# A nanobody against the helical face of an IS166 transposase protein

A lone tryptophan sat among leucines and glutamates on the helices of the target, the Transposase C of IS166 homeodomain protein from Microbulbifer. All structures and binding effects described here were calculated, and none was measured.

Target sequence, possibly a single domain: MPLQVSSKALDPSEIRCLRRELEQEIAWLQRQQEALADSESENQQSLRRTLDGMIFSRRALLGRMPR

Starting nanobody: QVQLQESGGGLVMTGGSLRLSCAVSGRSFSRYSMAWFRQAPGKEREFVSGMSPSGSTTYSADSVKDRFTISRDKTKNTVYLQMNSLKPEDTAVYYCAAAKFDLGDNAHIPQLYQYWGQGTQVTVSS

A model of the two together, with the target as the first chain:
Amino acid sequence: MPLQVSSKALDPSEIRCLRRELEQEIAWLQRQQEALADSESENQQSLRRTLDGMIFSRRALLGRMPR
Amino acid sequence: QVQLQESGGGLVMTGGSLRLSCAVSGRSFSRYSMAWFRQAPGKEREFVSGMSPSGSTTYSADSVKDRFTISRDKTKNTVYLQMNSLKPEDTAVYYCAAAKFDLGDNAHIPQLYQYWGQGTQVTVSS
């Protein structure tokens, strides 16, 4: 699902659904990150940086969402 | 809960064509990044082609971009890979994969895909 918010305000239940979806994405990304332990290959280091960025951006979006 | 089922593989002569299909069940794929990967014996799984959730952007590995085209049919909830000018090097098991977010420039990274089919064998003989 795109993380864009429409120009119209979402009701509280829609906001809770979007937050839960983001939390599920973060949890899945963290599991992928855990699977990379103990590798020094350049490809796995690049993937770790990509996963870090994806997690960071989703956490930032969660922090900006209305309560 | 998305299930993916590939079909359309088989034996084909060099220079021939095949179209692979990936049926998506359980949910509409309209929110999913979709991709094809392949794995030849003794090799790492490699990205072939991918498509953004809207279908407006496609990505392809350099080795196939002039020969393979990813497409979809939203009414059939099916993704396709049209493979033309096949070479023996294209011999592999082809997998359909899906991820529930737009992967952008990361579409080539298999670890980012949440759902995978069981694969369909493509064999290109000389």

Numbering ran sequentially along each chain, without an antibody scheme. Mutations were always in the binder, and each mutant was compared with the working design, the best so far. The starting nanobody had no reliably modelled binding position.

## CDR3 and its neighbouring loops

F101H was predicted to impair binding. It put a smaller, polar ring in CDR3, but neither version docked convincingly, so no contact explained the loss.

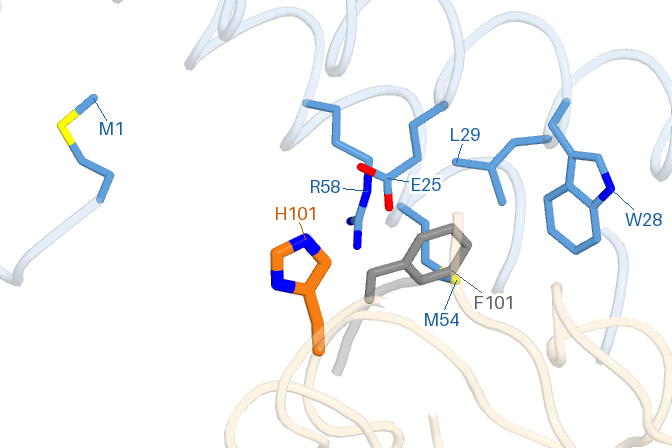
F101H near target E25, W28, M54 and R58, with the old side chain gray, the new one orange and target residues blue. In every panel, a dashed line is a polar contact in that particular model; the discussion ignores those that don't recur across predictions.

F101H/N106L also came out behind in the prediction. Adding a hydrophobic leucine further along CDR3 still left the binder without a dependable pose.

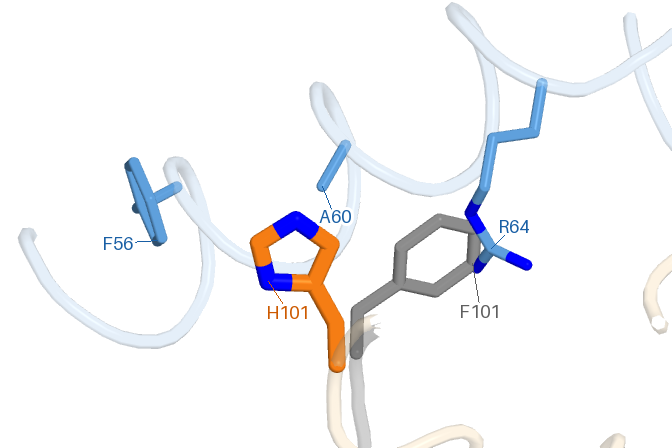
F101H near target F56, A60 and R64, with the old binder laid onto the new pose.

I109Q/Y113F was predicted to be tolerated, with no real change. In CDR3, Q109 rested against target L47 and F113 grazed the tryptophan, W28. These contacts brought no advantage, and the pair was not kept.

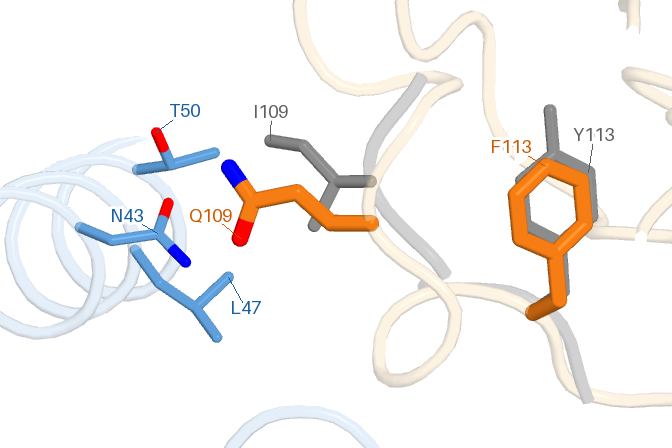
I109Q/Y113F with target N43, L47 and T50.

S52D/N106Y was expected to hurt. It added a negative charge to CDR2 and an aromatic ring to CDR3, neither with a trustworthy position on the target.

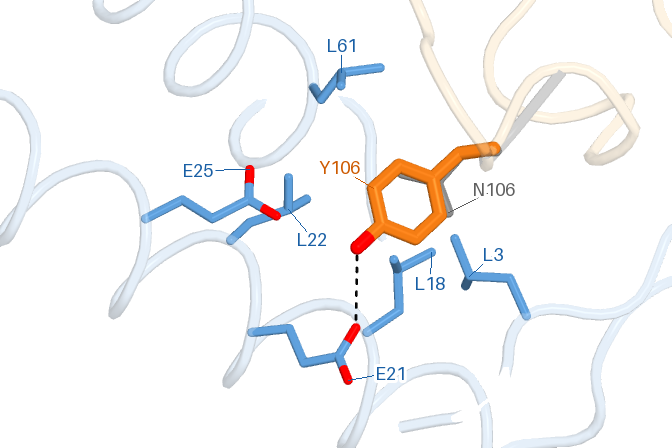
N106Y near target L18, E21, L22 and E25, with the old binder laid onto the new pose.

F101Y/Y113M was predicted to be damaging. One CDR3 ring gained a hydroxyl and another became a flexible chain, while the docking stayed uncertain.

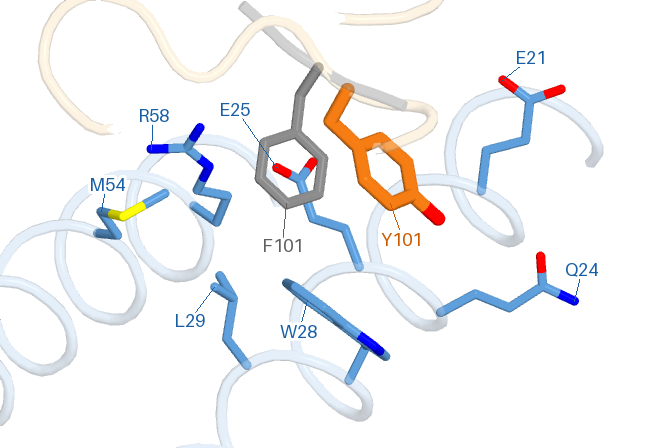
F101Y near target E25, W28, M54 and R58.

With L103F/L112F, the prediction fell behind the working design. Enlarging these CDR3 leucines to aromatics offered more hydrophobic surface but produced no settled interface.

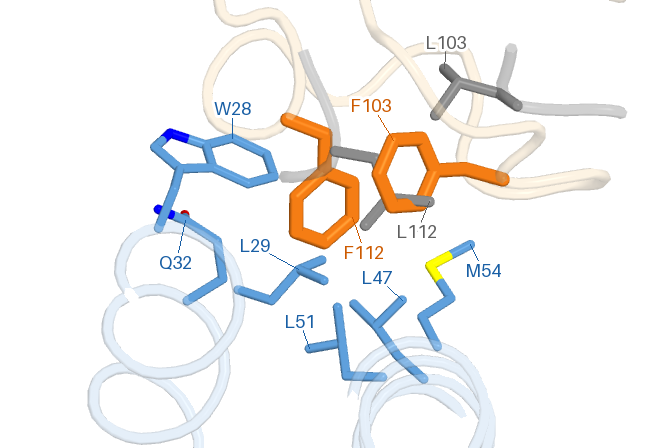
L103F/L112F near target W28, L47, L51 and M54.

L112Y/Y113Q was predicted to impair binding. It effectively moved a tyrosine one place earlier in CDR3, and the pose remained too doubtful to show a cause.

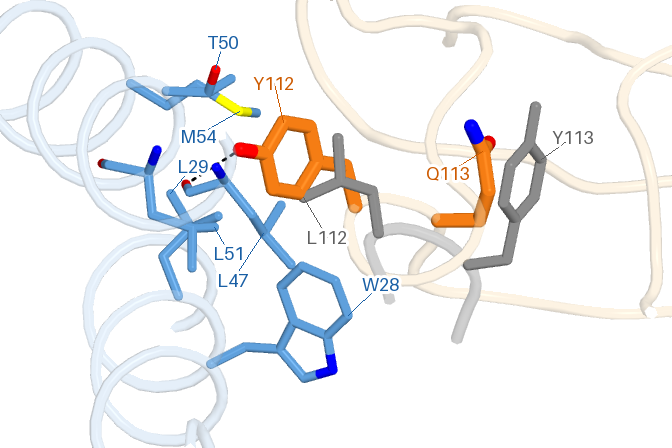
L112Y/Y113Q near target W28, L47, T50 and M54.

R31K/N106L came out behind in the prediction. CDR1 kept its positive charge and CDR3 lost an amide, again without a credible complex. The starting sequence remained the working design.

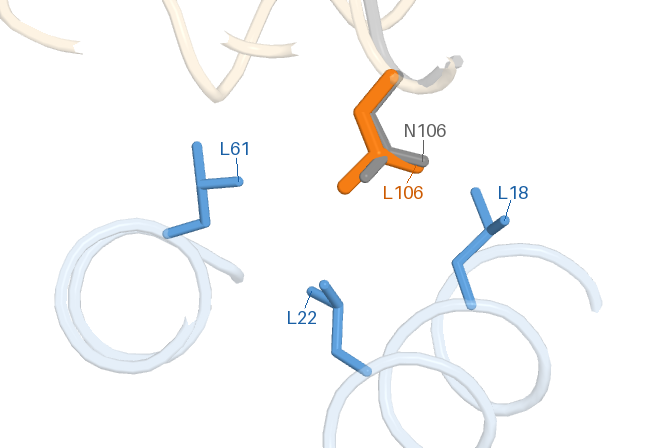
N106L near target L18, L22 and L61, with the old binder laid onto the new pose.

L103T/A107G was predicted to improve binding and became the working design. The binder now had a defined pose, yet neither new CDR3 residue touched the target consistently. A smaller, polar threonine and a flexible glycine may have let the loop settle, though their contributions could not be separated.

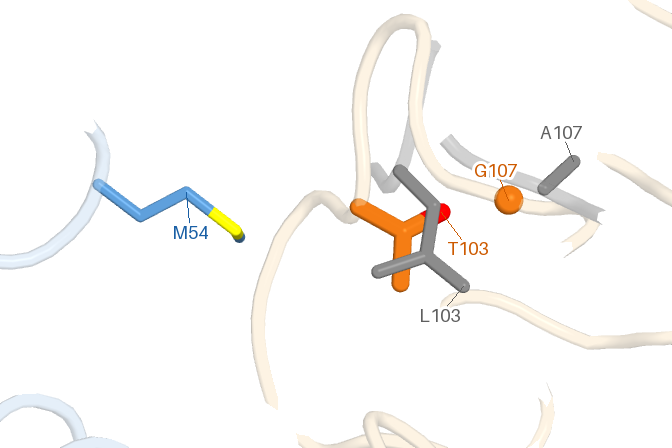
L103T/A107G with target M54.

## Around the target's tryptophan and glutamates

Q114R was expected to hurt. Near the end of CDR3, Q114 had lain against target W28. With the longer, charged arginine, the pose became unreliable.

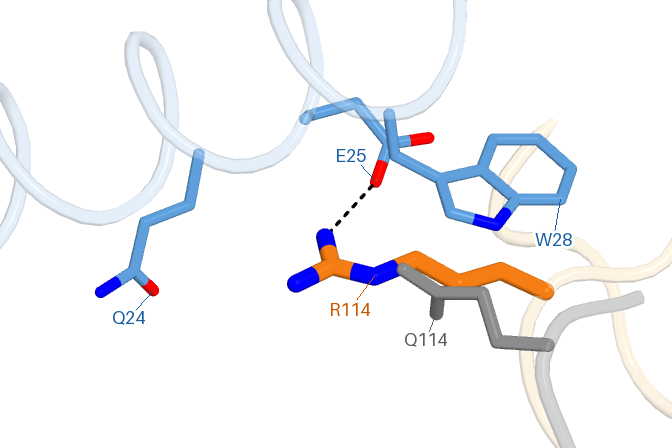
Q114R with target Q24, E25 and W28.

K100L was predicted to be damaging. This CDR3 lysine had made no lasting target contact, so the old interface did not explain why leucine left the docking uncertain.

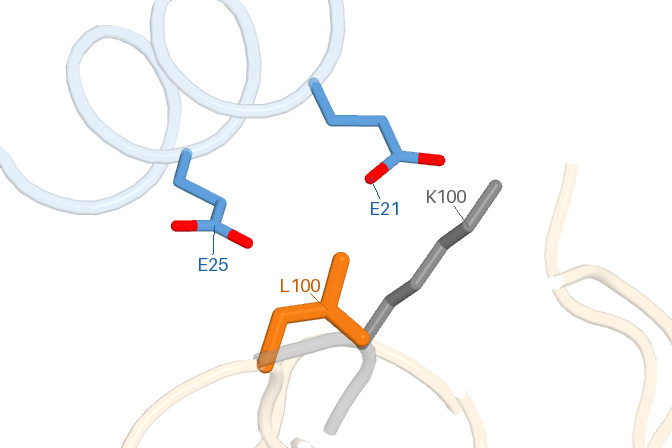
K100L with target E21 and E25.

## The patch at target T50 and M54

N106Q/Q114F came out far behind in the prediction. Binder N106 had packed against target T50 and M54, and Q114 against W28. No dependable pose survived enlarging both, although either mutation could have been responsible.

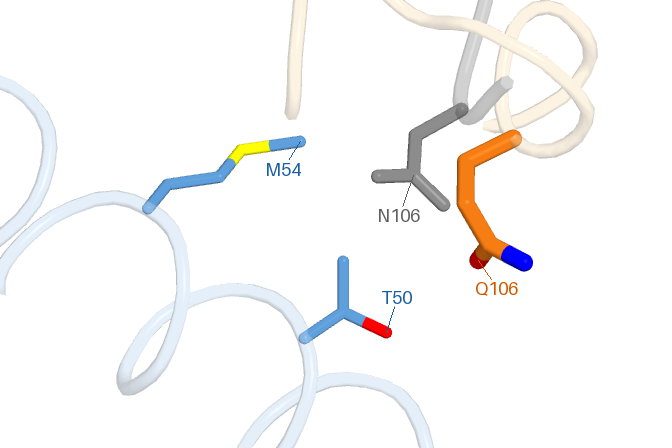
N106Q with target T50 and M54.

R31T/N106R was predicted to impair binding severely. It removed the salt bridge from binder R31 to target E21 and placed a long, charged side chain where N106 had met T50 and M54. Either change might have caused the accompanying loss of a defined pose.

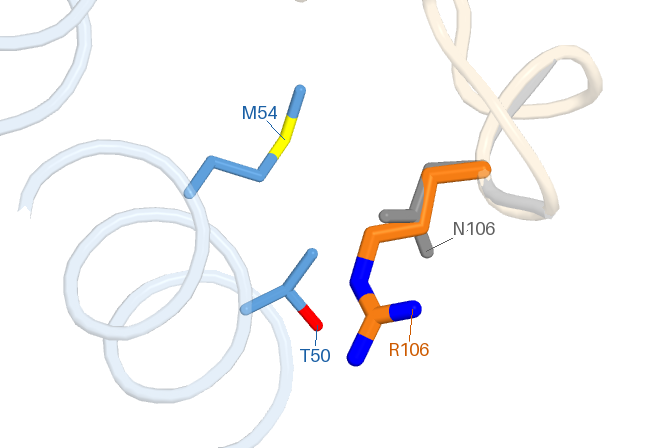
N106R near target T50 and M54, with the mutant laid onto the earlier design's pose.

## The ends of CDR3 and the surface around target W28

A99V was predicted to be advantageous and was carried forward. At the base of CDR3, alanine had made no steady target contact, whereas valine just reached W28. So light a touch suggested that the branched side chain might also have helped by supporting the loop.

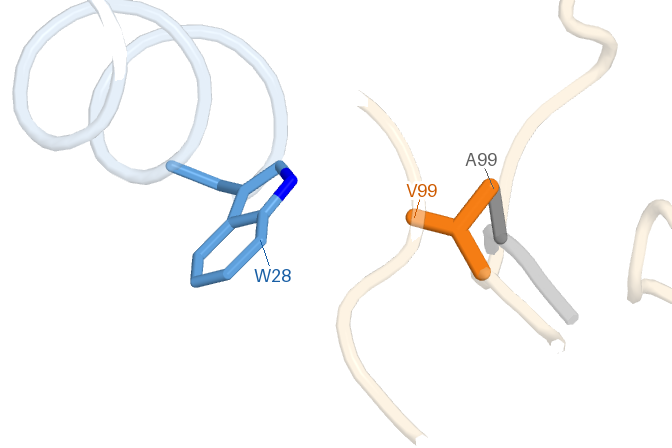
A99V with target W28.

Q111E/L112I was expected to hurt badly. Binder Q111 had packed against target L47, while L112 lay on M54 and hydrogen-bonded to W28 through the backbone. The mutant had no reliable pose. A charge beside L47, or branching closer to the backbone at 112, could have disturbed this hydrophobic patch.

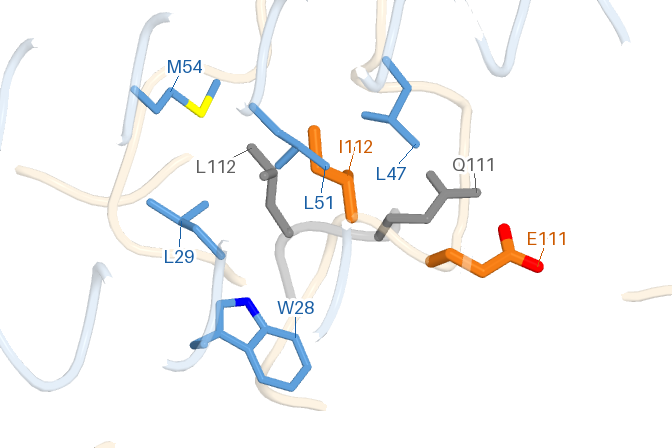
Q111E/L112I with target W28, L47, L51 and M54.

For R31N/L112S, the prediction was also far behind, with no convincing complex. Binder R31 had only brushed target E21 in this working design. Replacing the well-packed L112 with a small, polar serine seemed the likelier cause, but it was not tested alone.

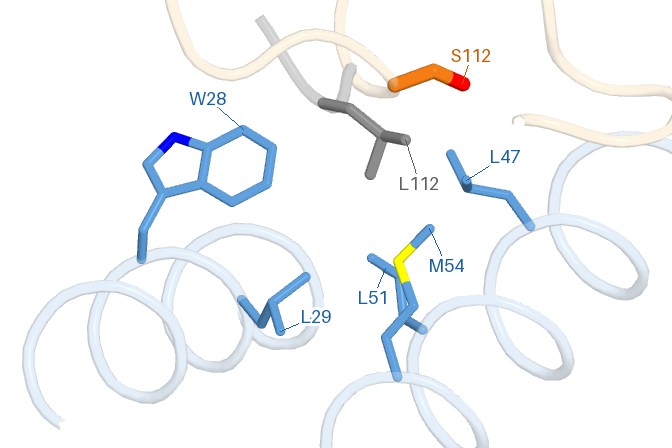
L112S with target W28, L47, L51 and M54.

Q114R, now on the V99 background, was predicted to be strongly damaging. Arginine kept the packing on target W28 and gained a salt bridge to E25, but also approached the target's own R31, a like charge.

The pose shifted. Binder K100 made a backbone hydrogen bond to target R58, F101 moved from target E25 and W28 to L22 and R58, and N106 left target M54. Repulsion or lost packing may have outweighed the new salt bridge.

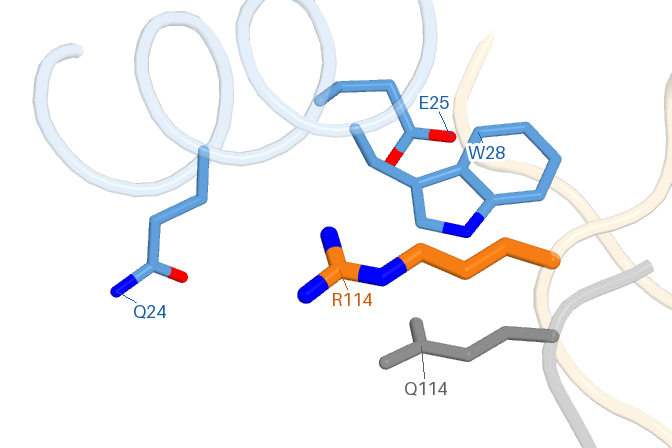
Q114R with target Q24, E25 and W28.

K100R/Y113H came out far behind in the prediction. Binder K100 had only skimmed target E21 and E25, and Y113 had grazed W28. Although the mutant kept a positive charge at 100 and a ring at 113, its docking was unreliable, which those faint contacts did little to explain.

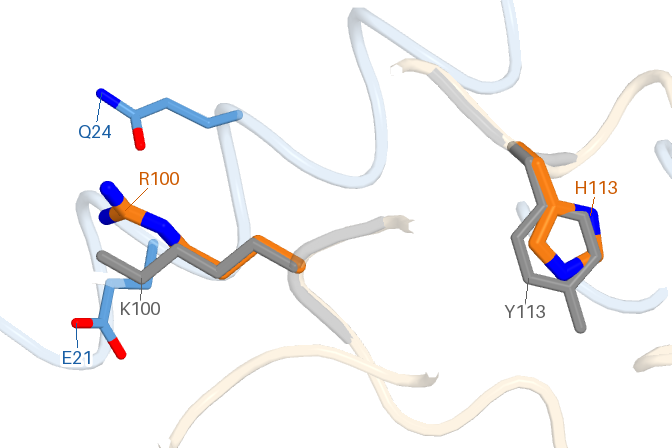
K100R/Y113H near target E21 and Q24, with the mutant laid onto the earlier design's pose.

K100L/Q114R was predicted to improve binding greatly and became the working design. Where lysine had skimmed the glutamates, L100 packed against target L18, E21, L22 and E25, with backbone hydrogen bonds to E25 and R58. R114 retained the W28 contact, added packing on Q24 and formed a salt bridge to E25.

The pose shifted here too. In CDR1, binder S28 and Y32 gained hydrogen bonds to target E21, and binder R31 packed on L18. Binder F101 left E25 and W28, and N106 left M54.

Each mutation had lost on its own, although K100L had been tried alone only before A99V. Compared with Q114R on the same background, leucine made the difference. It probably suited the shifted pose by burying against the target's leucines, where lysine would have brought a charge close to R58.

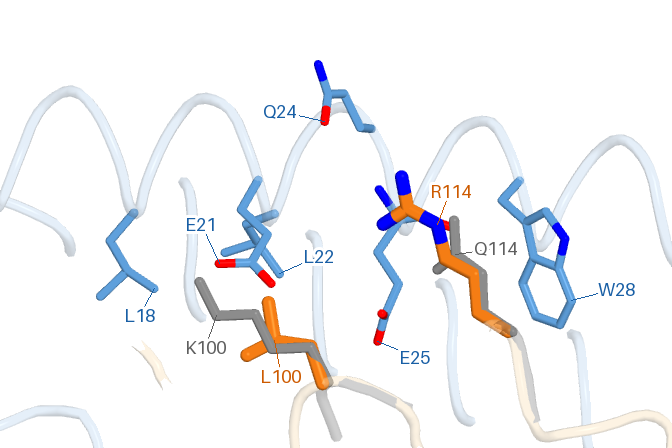
K100L/Q114R near target L18, E21, L22, Q24, E25 and W28, with the old binder laid onto the new pose.

## The whole interface

The best design overall carried A99V/K100L/L103T/A107G/Q114R. It was predicted to bind far better than the start, with a confidently modelled interface.

Final nanobody: QVQLQESGGGLVMTGGSLRLSCAVSGRSFSRYSMAWFRQAPGKEREFVSGMSPSGSTTYSADSVKDRFTISRDKTKNTVYLQMNSLKPEDTAVYYCAAVLFDTGDNGHIPQLYRYWGQGTQVTVSS

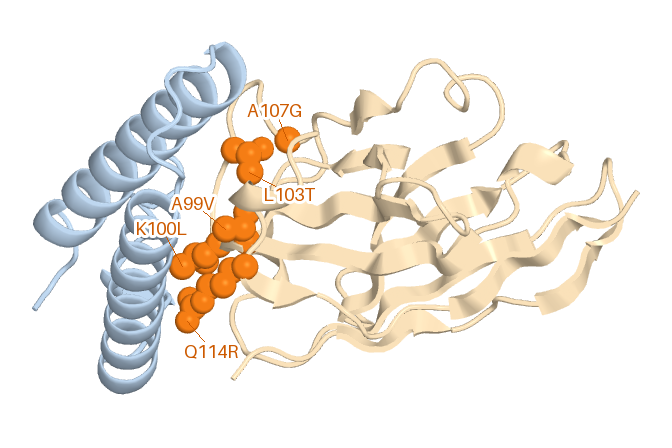
The final complex, with the target pale blue, the binder pale orange and side chains that differ from the start as orange spheres.

The predictions favored a hydrophobic CDR3 core. Binder L100 covered target L18 and L22, F101 packed against target L3, L22, R58 and L61, and L112 lay on target T50, L51 and M54. The backbone at binder positions 100 and 102 hydrogen-bonded to target R58.

Around that core, the models favored polar side chains. Binder S28 and Y32 hydrogen-bonded to target E21, N106 hydrogen-bonded to target T50, and Q111 rested on target L47. Arginine at 114 suited target W28 and E25, but was advantageous only alongside L100. Valine at 99 and the T103/G107 pair were also preferred, possibly for shaping the loop.

The predictions argued against histidine at binder position 101 and against introducing either L100 or R114 alone on the backgrounds tried. Every mutant that replaced N106 or L112 also fell behind, though always with a second mutation, so the cautious choice was to keep the small amide at 106 and the leucine at 112.